Target, a polymerase nucleotidyl transferase domain-containing protein from a Methanophagales archaeon: MPIYNELASIILKTEGVAKELQDSLSEIGVEAAFIYGSFASGKAGIDSDIDVFIIGEGNEDELIIKIREAERRLSREINYVLFTAKEFKRRERNKDPFVLNVLKEPKSMLVGDLSDLR

Starting design, a 69-residue minibinder: QRSISLFSSDYIETEKNYFYFFAQGSIHSEKRTYLLYLYSKKTGNFKKIKVKDATEEEFIEIAEKIISQ

Co-folded model of the target and the binder:
């Protein structure tokens, strides 16, 4: 029973994080967004930040509001990085280490599909 | 403000590293949160440094100390 509770807690935190962010980011109209880092790899600890990669254009003020609301509901800090689709494709084409590293690591998709950016 | 252009970060490449800089929060705020990712060409590993509640000048000072190593 104790190990089941720990597994359930990890699963709920992971799925709850994705669900909460999906709901928040869908309203903004970003082209793609995904969780990366420790949450996507299943290595998140009690105090781990949530790392979100966002691809799109639009009103960053709306994004900031949604991110702050999600932080409050999840009781975790959320880090985000923001690229336009054009810049993301350019960095991938040029083999930028940051973009290549994010692309090869585990990801949990929130919005859109990376194949549609091609 | 209805429309604020979102911008991908610039980076600095040195002989041994890449340094990537991201800002979070409104461009109209005096203080924001900054992320610095360090990539080591030797190891292929990334390190993330988060600087909360800082002015751009405060972040640049921290980043310059790290880069000058």
């Amino acid at each position: 029973m104790p190990i089941y509770n720990e597994l359930a807690s990890i699963i709920l935190k992971t799925e709850g994080v994705a669900k909460e962010l999906q709901d928040s980011l869908s309203e903004i109209g970003v082209e793609a967004a995904f969780i990366y880092g420790s949450f996507a790899s299943g290595k998140a600890g009690i105090d781990s930040d949530i790392d979100v990669f966002i691809i799109g254009e639009g009103n960053e003020d709306e994004l900031i509001i949604k991110i702050r609301e999600a932080e409050r509901r999840l009781s975790r800090e959320i880090n985000y990085v923001l690229f336009t689709a054009k810049e993301f494709k350019r960095r991938e084409r040029n083999k930028d280490p940051f973009v290549l590293n994010v692309l090869k690591e585990p990801k949990s998709m929130l919005v859109g599909d990376l194949s549609d950016l091609r | 403000q209805r429309s604020i252009s979102l911008f991908s970060s610039d980076y600095i490449e040195t002989e041994k590293n890449y340094f990537y800089f991201f800002a979070q929060g409104s461009i109209h705020s005096e203080k924001r949160t900054y992320l610095l990712y360090l990539y080591s060409k030797k190891t292929g590993n990334f390190k993330k440094i988060k600087v909360k509640d800082a002015t751009e000048e405060e972040f640049i000072e921290i980043a310059e100390k790290i880069i000058s190593q």

The site ran from the target's strand residues N79, Y80, V81 and F83 to a helical patch formed by P97, F98 and N101. The target's acidic D49, D51 and E77 lay on one side, with R90, R91 and D96 on the other. The binder met this surface with three strands and the loop preceding them. All structures and binding effects described here were predicted by computer, not measured in a laboratory.

Each candidate was built on the running best, initially the starting design, and compared with it. Edits always refer to binder residues.

The first candidate, E57K, left predicted affinity about the same and was not kept. Position 57 sat in the binder's helix, where neither glutamate nor lysine made steady contact with the target, so the reversed charge had no direct partner.

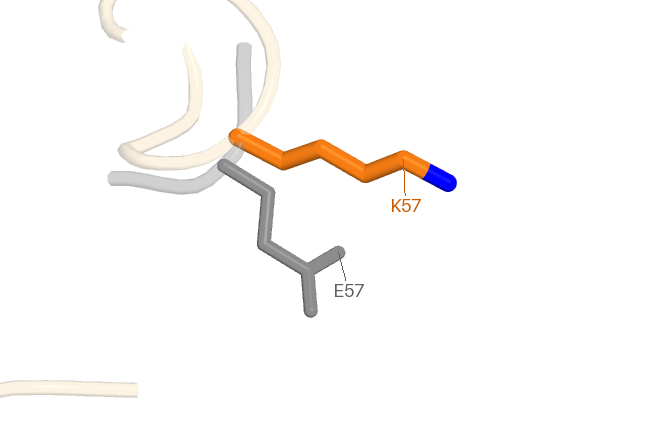
E57K, with no target residue near enough to draw; close-ups show the old side chain in gray, the new one in orange and target residues in blue. Throughout, dashed lines are the polar contacts of just the one model drawn; the text counts only contacts that most of the models share.

S9Y scored level with the running best and was set aside. In the binder's loop, S9 had hydrogen-bonded to the target's R91 through its backbone. Tyrosine kept that bond, packed against F83 and E87, and hydrogen-bonded to the backbone of T84. Why these additions brought no gain was unclear.

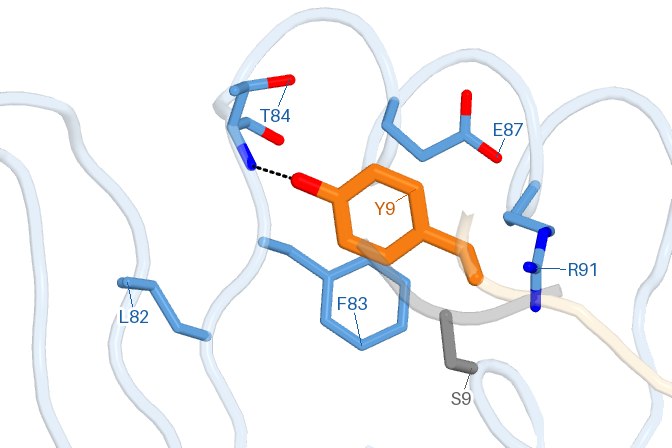
S9Y beside the target's L82, F83, T84, E87 and R91.

Next door, S8Y made no appreciable difference to predicted affinity and was not retained. Serine had rested against the target's E87, whereas tyrosine found no lasting partner, suggesting that this loop contact mattered little.

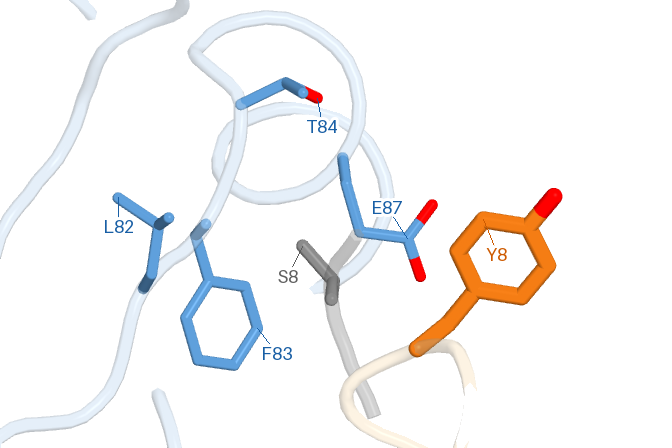
S8Y near the target's L82, F83, T84 and E87.

R2K, S9Y and G25K together also scored about even and were left behind. Loop position 2 stayed off the target, while Y9 lay against F83 and kept its bond to R91. K25, just past the first strand, preserved glycine's backbone hydrogen bond to the target's Y80, packed on E60, D61 and I64, and formed a salt bridge with D61. The binder's Q24 meanwhile lost its packing on N79, so gains and losses may have cancelled.

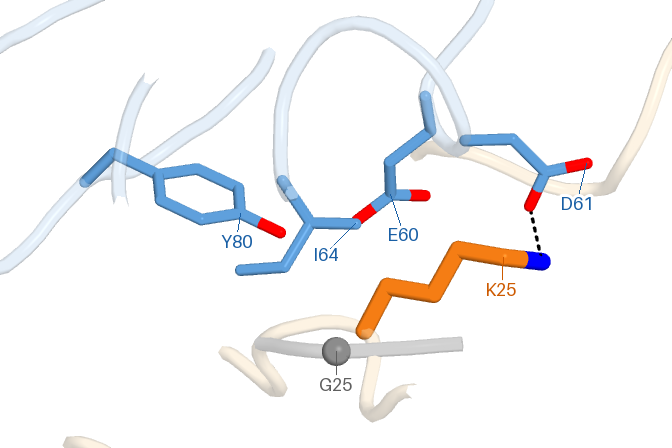
G25K with the target's E60, D61, I64 and Y80.

A23P was expected to enhance affinity, and this candidate became the running best. Alanine, in the first strand, had only grazed the target's E60; proline only grazed Y80, and the binder's Q24 stopped packing on N79. These contacts did not explain the gain. Proline restricts backbone rotation, so it may have held the strand's end in a shape suited to the target.

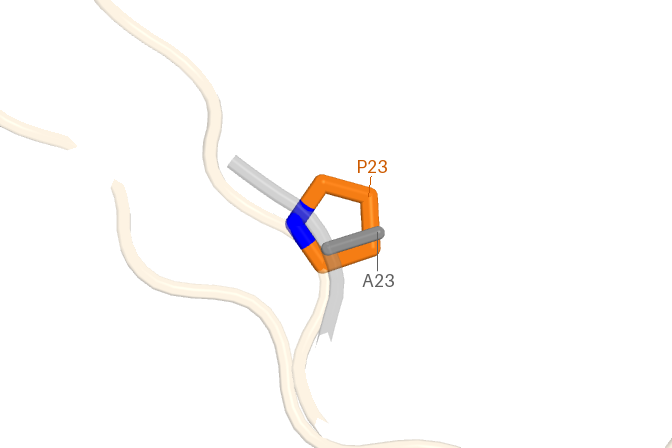
A23P, with no target residue close enough to be drawn.

With P23 in place, Y11F left predicted affinity essentially unchanged and was not adopted. Both rings packed on the target's R91 from the binder's loop, implying that the tyrosine hydroxyl contributed little.

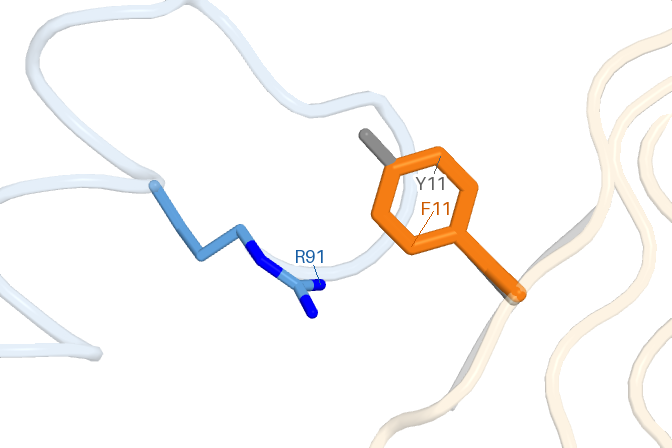
Y11F next to the target's R91.

S5N scored on a par with the running best, which stayed in place. Neither polar side chain engaged the target steadily from this loop position. The binder's S9 picked up packing on the target's F83, to no evident benefit.

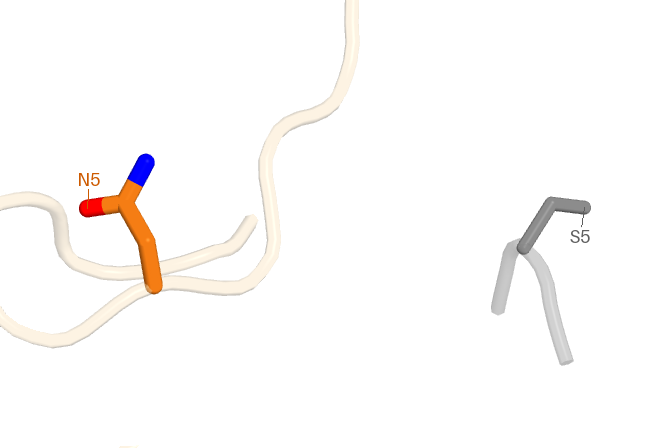
S5N, with the old binder laid onto the new pose and no target residue near enough to draw.

For K48R, predicted affinity held steady, and the edit was not kept. From the third strand, lysine had formed a salt bridge with the target's D51. Arginine's broader charged group reached both D49 and D51, but either positive side chain appeared to satisfy this acidic patch.

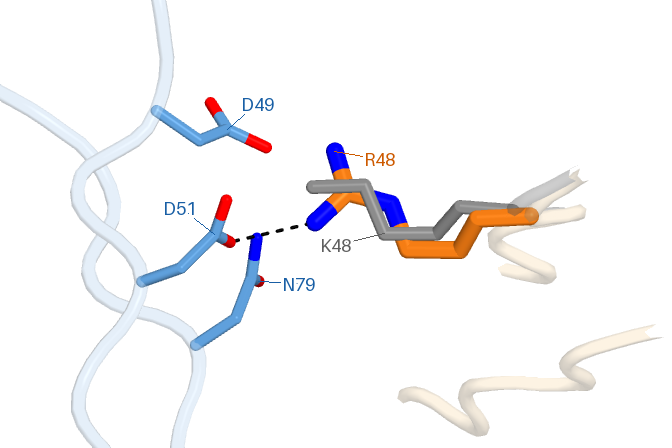
K48R facing the target's D49, D51 and N79.

Y11D was expected to leave affinity much as it was and was not carried forward. It exchanged ring packing on the target's R91 for a salt bridge to the same residue. Arginine offers both a packing surface and a positive charge, which may explain why aromatic and acidic partners served equally well.

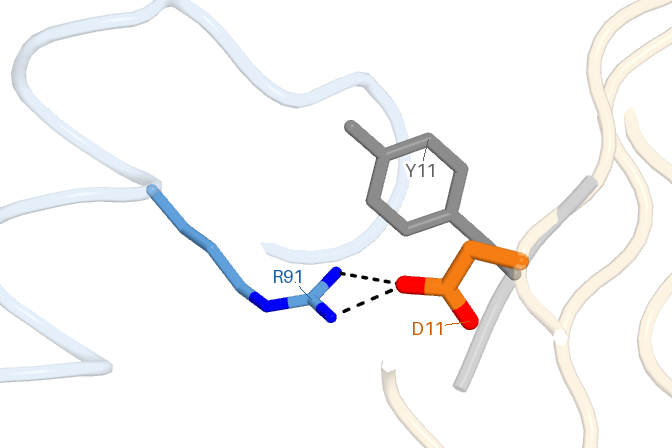
Y11D alongside the target's R91.

The candidate combining D10E, L35F and K48R scored far below the running best and was dropped. In the loop, D10 had formed a salt bridge with the target's R91, which the longer glutamate did not maintain. F35 packed on N79 from the second strand as leucine had, but the binder's nearby Y37 lost its hydrogen bond to the target's Y36. R48 still paired with D51. Since K48R alone had been neutral, the lost bridge or the bulkier ring seemed likelier causes, though neither was isolated.

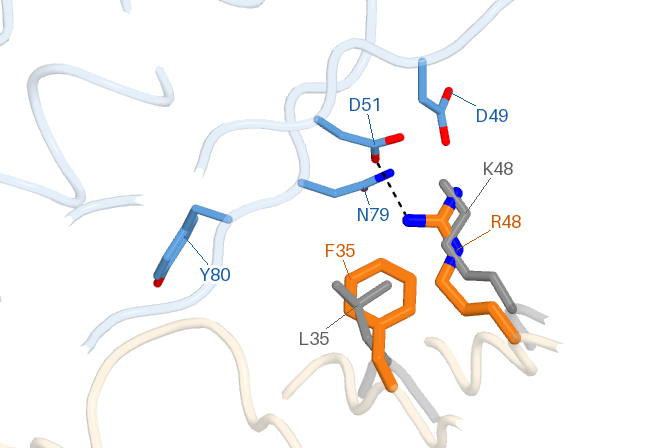
K48R and L35F with the target's D49, D51, N79 and Y80.

L38E produced no clear shift in predicted affinity and was passed over. Although position 38 belonged to the second strand, neither leucine nor glutamate touched the target consistently.

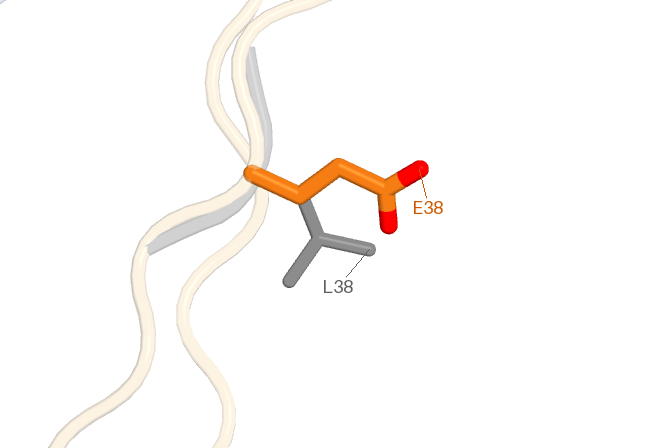
L38E, with no target residue close enough to show.

With Y20L, Y39D and K48R, predicted affinity was lower, and the candidate was discarded. Y20, in the first strand, had packed on the target's D96 and F98 and hydrogen-bonded to D96 and the F98 backbone. Leucine, which has no side-chain donor, kept only the F98 packing. In the second strand, D39 gave up tyrosine's contact with P97, while R48 bridged D49 and D51.

The binder's loop also changed partners: F7 met L82, Y11 left R91, and D10 paired with R90 but approached the like-charged E87. The weakened hold around the target's D96 to F98 plausibly caused the decline, though the two tyrosine edits could not be separated.

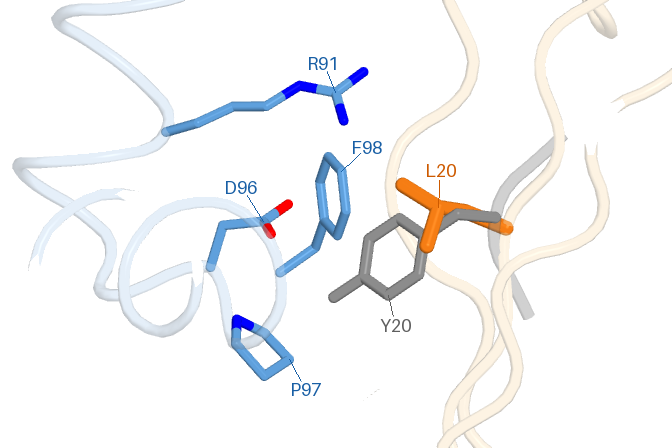
Y20L against the target's R91, D96, P97 and F98.

Y20M, P23Y and F46L together were expected to reduce affinity sharply and were not kept. Methionine retained only the packing on the target's F98, and Y23 made no steady contact. In the third strand, F46 had covered P97, F98 and N101, whereas leucine missed P97. The binder shifted on the target, with Y11 leaving R91 and D10 lying against R91, bridging R90 and nearing E87. Losing the hydrogen bonds at position 20, the proline and the ring at 46 could each have contributed.

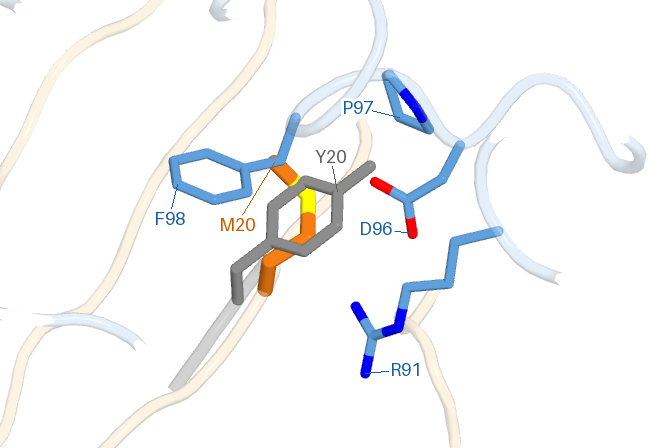
Y20M with the target's R91, D96, P97 and F98.

K50A scored below the running best, so lysine stayed. From the third strand, K50 had formed salt bridges with the target's D49 and E77 and a hydrogen bond to N79. Alanine, short and uncharged, reached none of them. As a lone edit, this was direct evidence that the model valued lysine here.

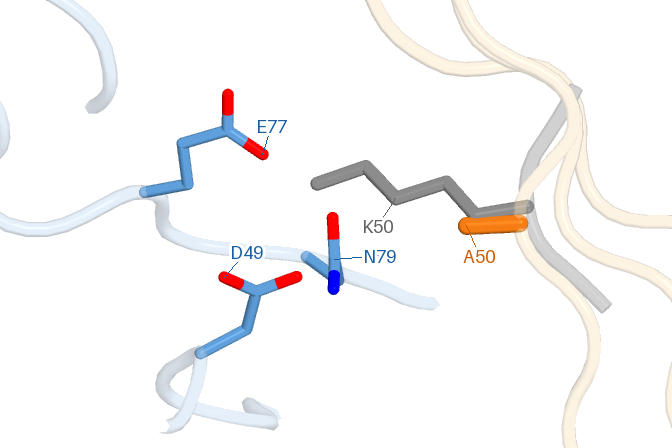
K50A opposite the target's D49, E77 and N79.

Predicted affinity was much lower with D10T, F22L and L35A, and the candidate was abandoned. It could not be placed reliably on the target, so its new contacts were unknown. Previously, D10 had paired with R91, L35 had rested on N79, and F22 had packed from the first strand against the hydrophobic V81, F83 and F98. Removing a charge while shrinking both packing side chains may have left too little to anchor the binder.

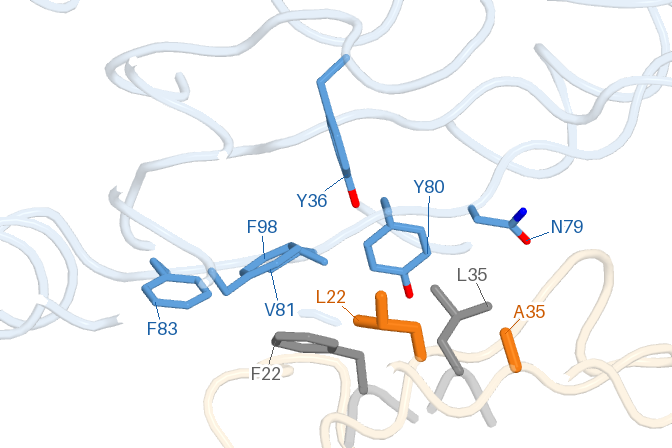
F22L and L35A with the target's Y36, N79, Y80, V81, F83 and F98.

The candidate carrying Y18L, Y20W and L35V scored above the running best and replaced it. L18, in the first strand, kept tyrosine's packing on the target's P97, and V35 kept leucine's on N79. W20 lost the bond to the F98 backbone but still hydrogen-bonded to D96, and its larger ring covered P97 as well as D96 and F98.

Elsewhere, the binder's Y39 and F46 came off P97 and Y11 left R91, while D10 gained a salt bridge to R90, plus packing and a backbone hydrogen bond with R91. Tryptophan's pairing of a broad surface with a donor was a plausible source of the gain, but no edit was tested alone.

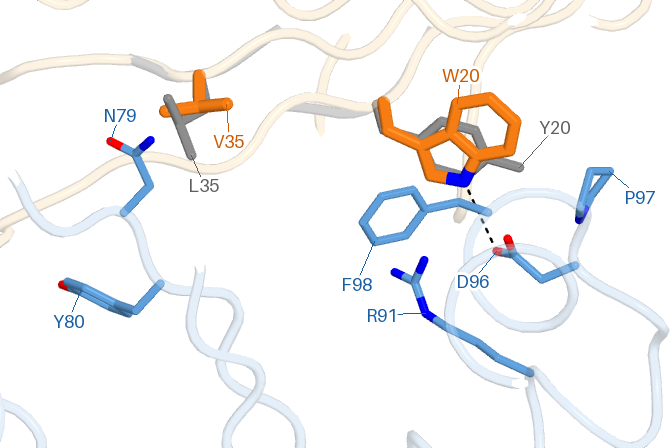
Y20W and L35V with the target's N79, Y80, R91, D96, P97 and F98.

W20L, F22Y and P23F scored far below the new running best and were not adopted. No dependable binding arrangement emerged. Leucine could not supply W20's hydrogen bond to the target's D96, Y22 added a hydroxyl where phenylalanine had met V81, F83 and F98, and F23 replaced the proline that had brushed Y80. Any of these first-strand changes might have been responsible.

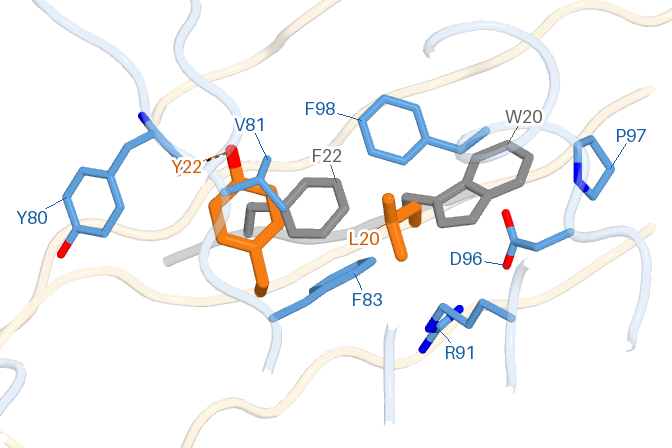
F22Y and W20L with the target's Y80, V81, F83, R91, D96, P97 and F98.

The overall best design carried Y18L, Y20W, A23P and L35V. Its predicted affinity was far higher than the starting design's, and its interface was modelled with confidence.

Final design: QRSISLFSSDYIETEKNLFWFFPQGSIHSEKRTYVLYLYSKKTGNFKKIKVKDATEEEFIEIAEKIISQ

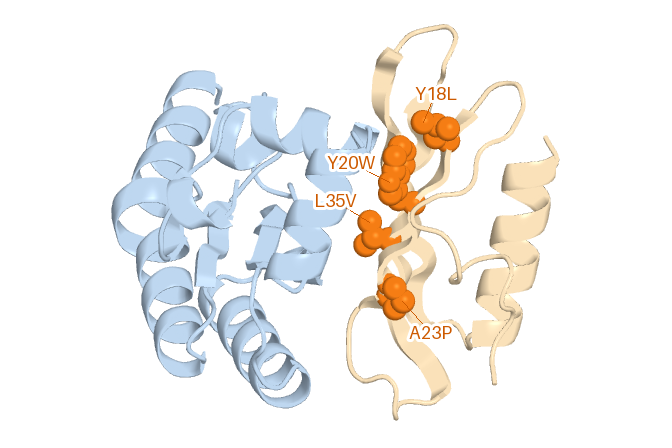
The whole final complex, with the target in pale blue, the binder in pale orange and side chains that differ from the start as orange spheres.

For this target, the predictions favored an aromatic core: tryptophan at binder position 20, covering the target's D96, P97 and F98 and hydrogen-bonding to D96; phenylalanine at 22 against V81, F83 and F98; and Y37 and F46 around F98. Modest aliphatic side chains sufficed at 18 and 35. Proline was preferred over alanine at 23, beside Q24 and G25, which hydrogen-bonded to the target's Y80. At the edges, the favored design matched charges, with lysines at 48, 50 and 52 facing D49, D51 and E77, and aspartate at 10 facing R90 and R91.

The clearest change to avoid was stripping the lysine side chain from position 50. Leucine or methionine at 20, aromatics at 23, phenylalanine or alanine at 35, and replacements of D10, F22, Y39 or F46 also accompanied lower predicted affinity, though only in combined edits. Adding contacts at 9, 25 or 48 brought no predicted gain, nor did the edits tried at 8 and 11 or away from the interface.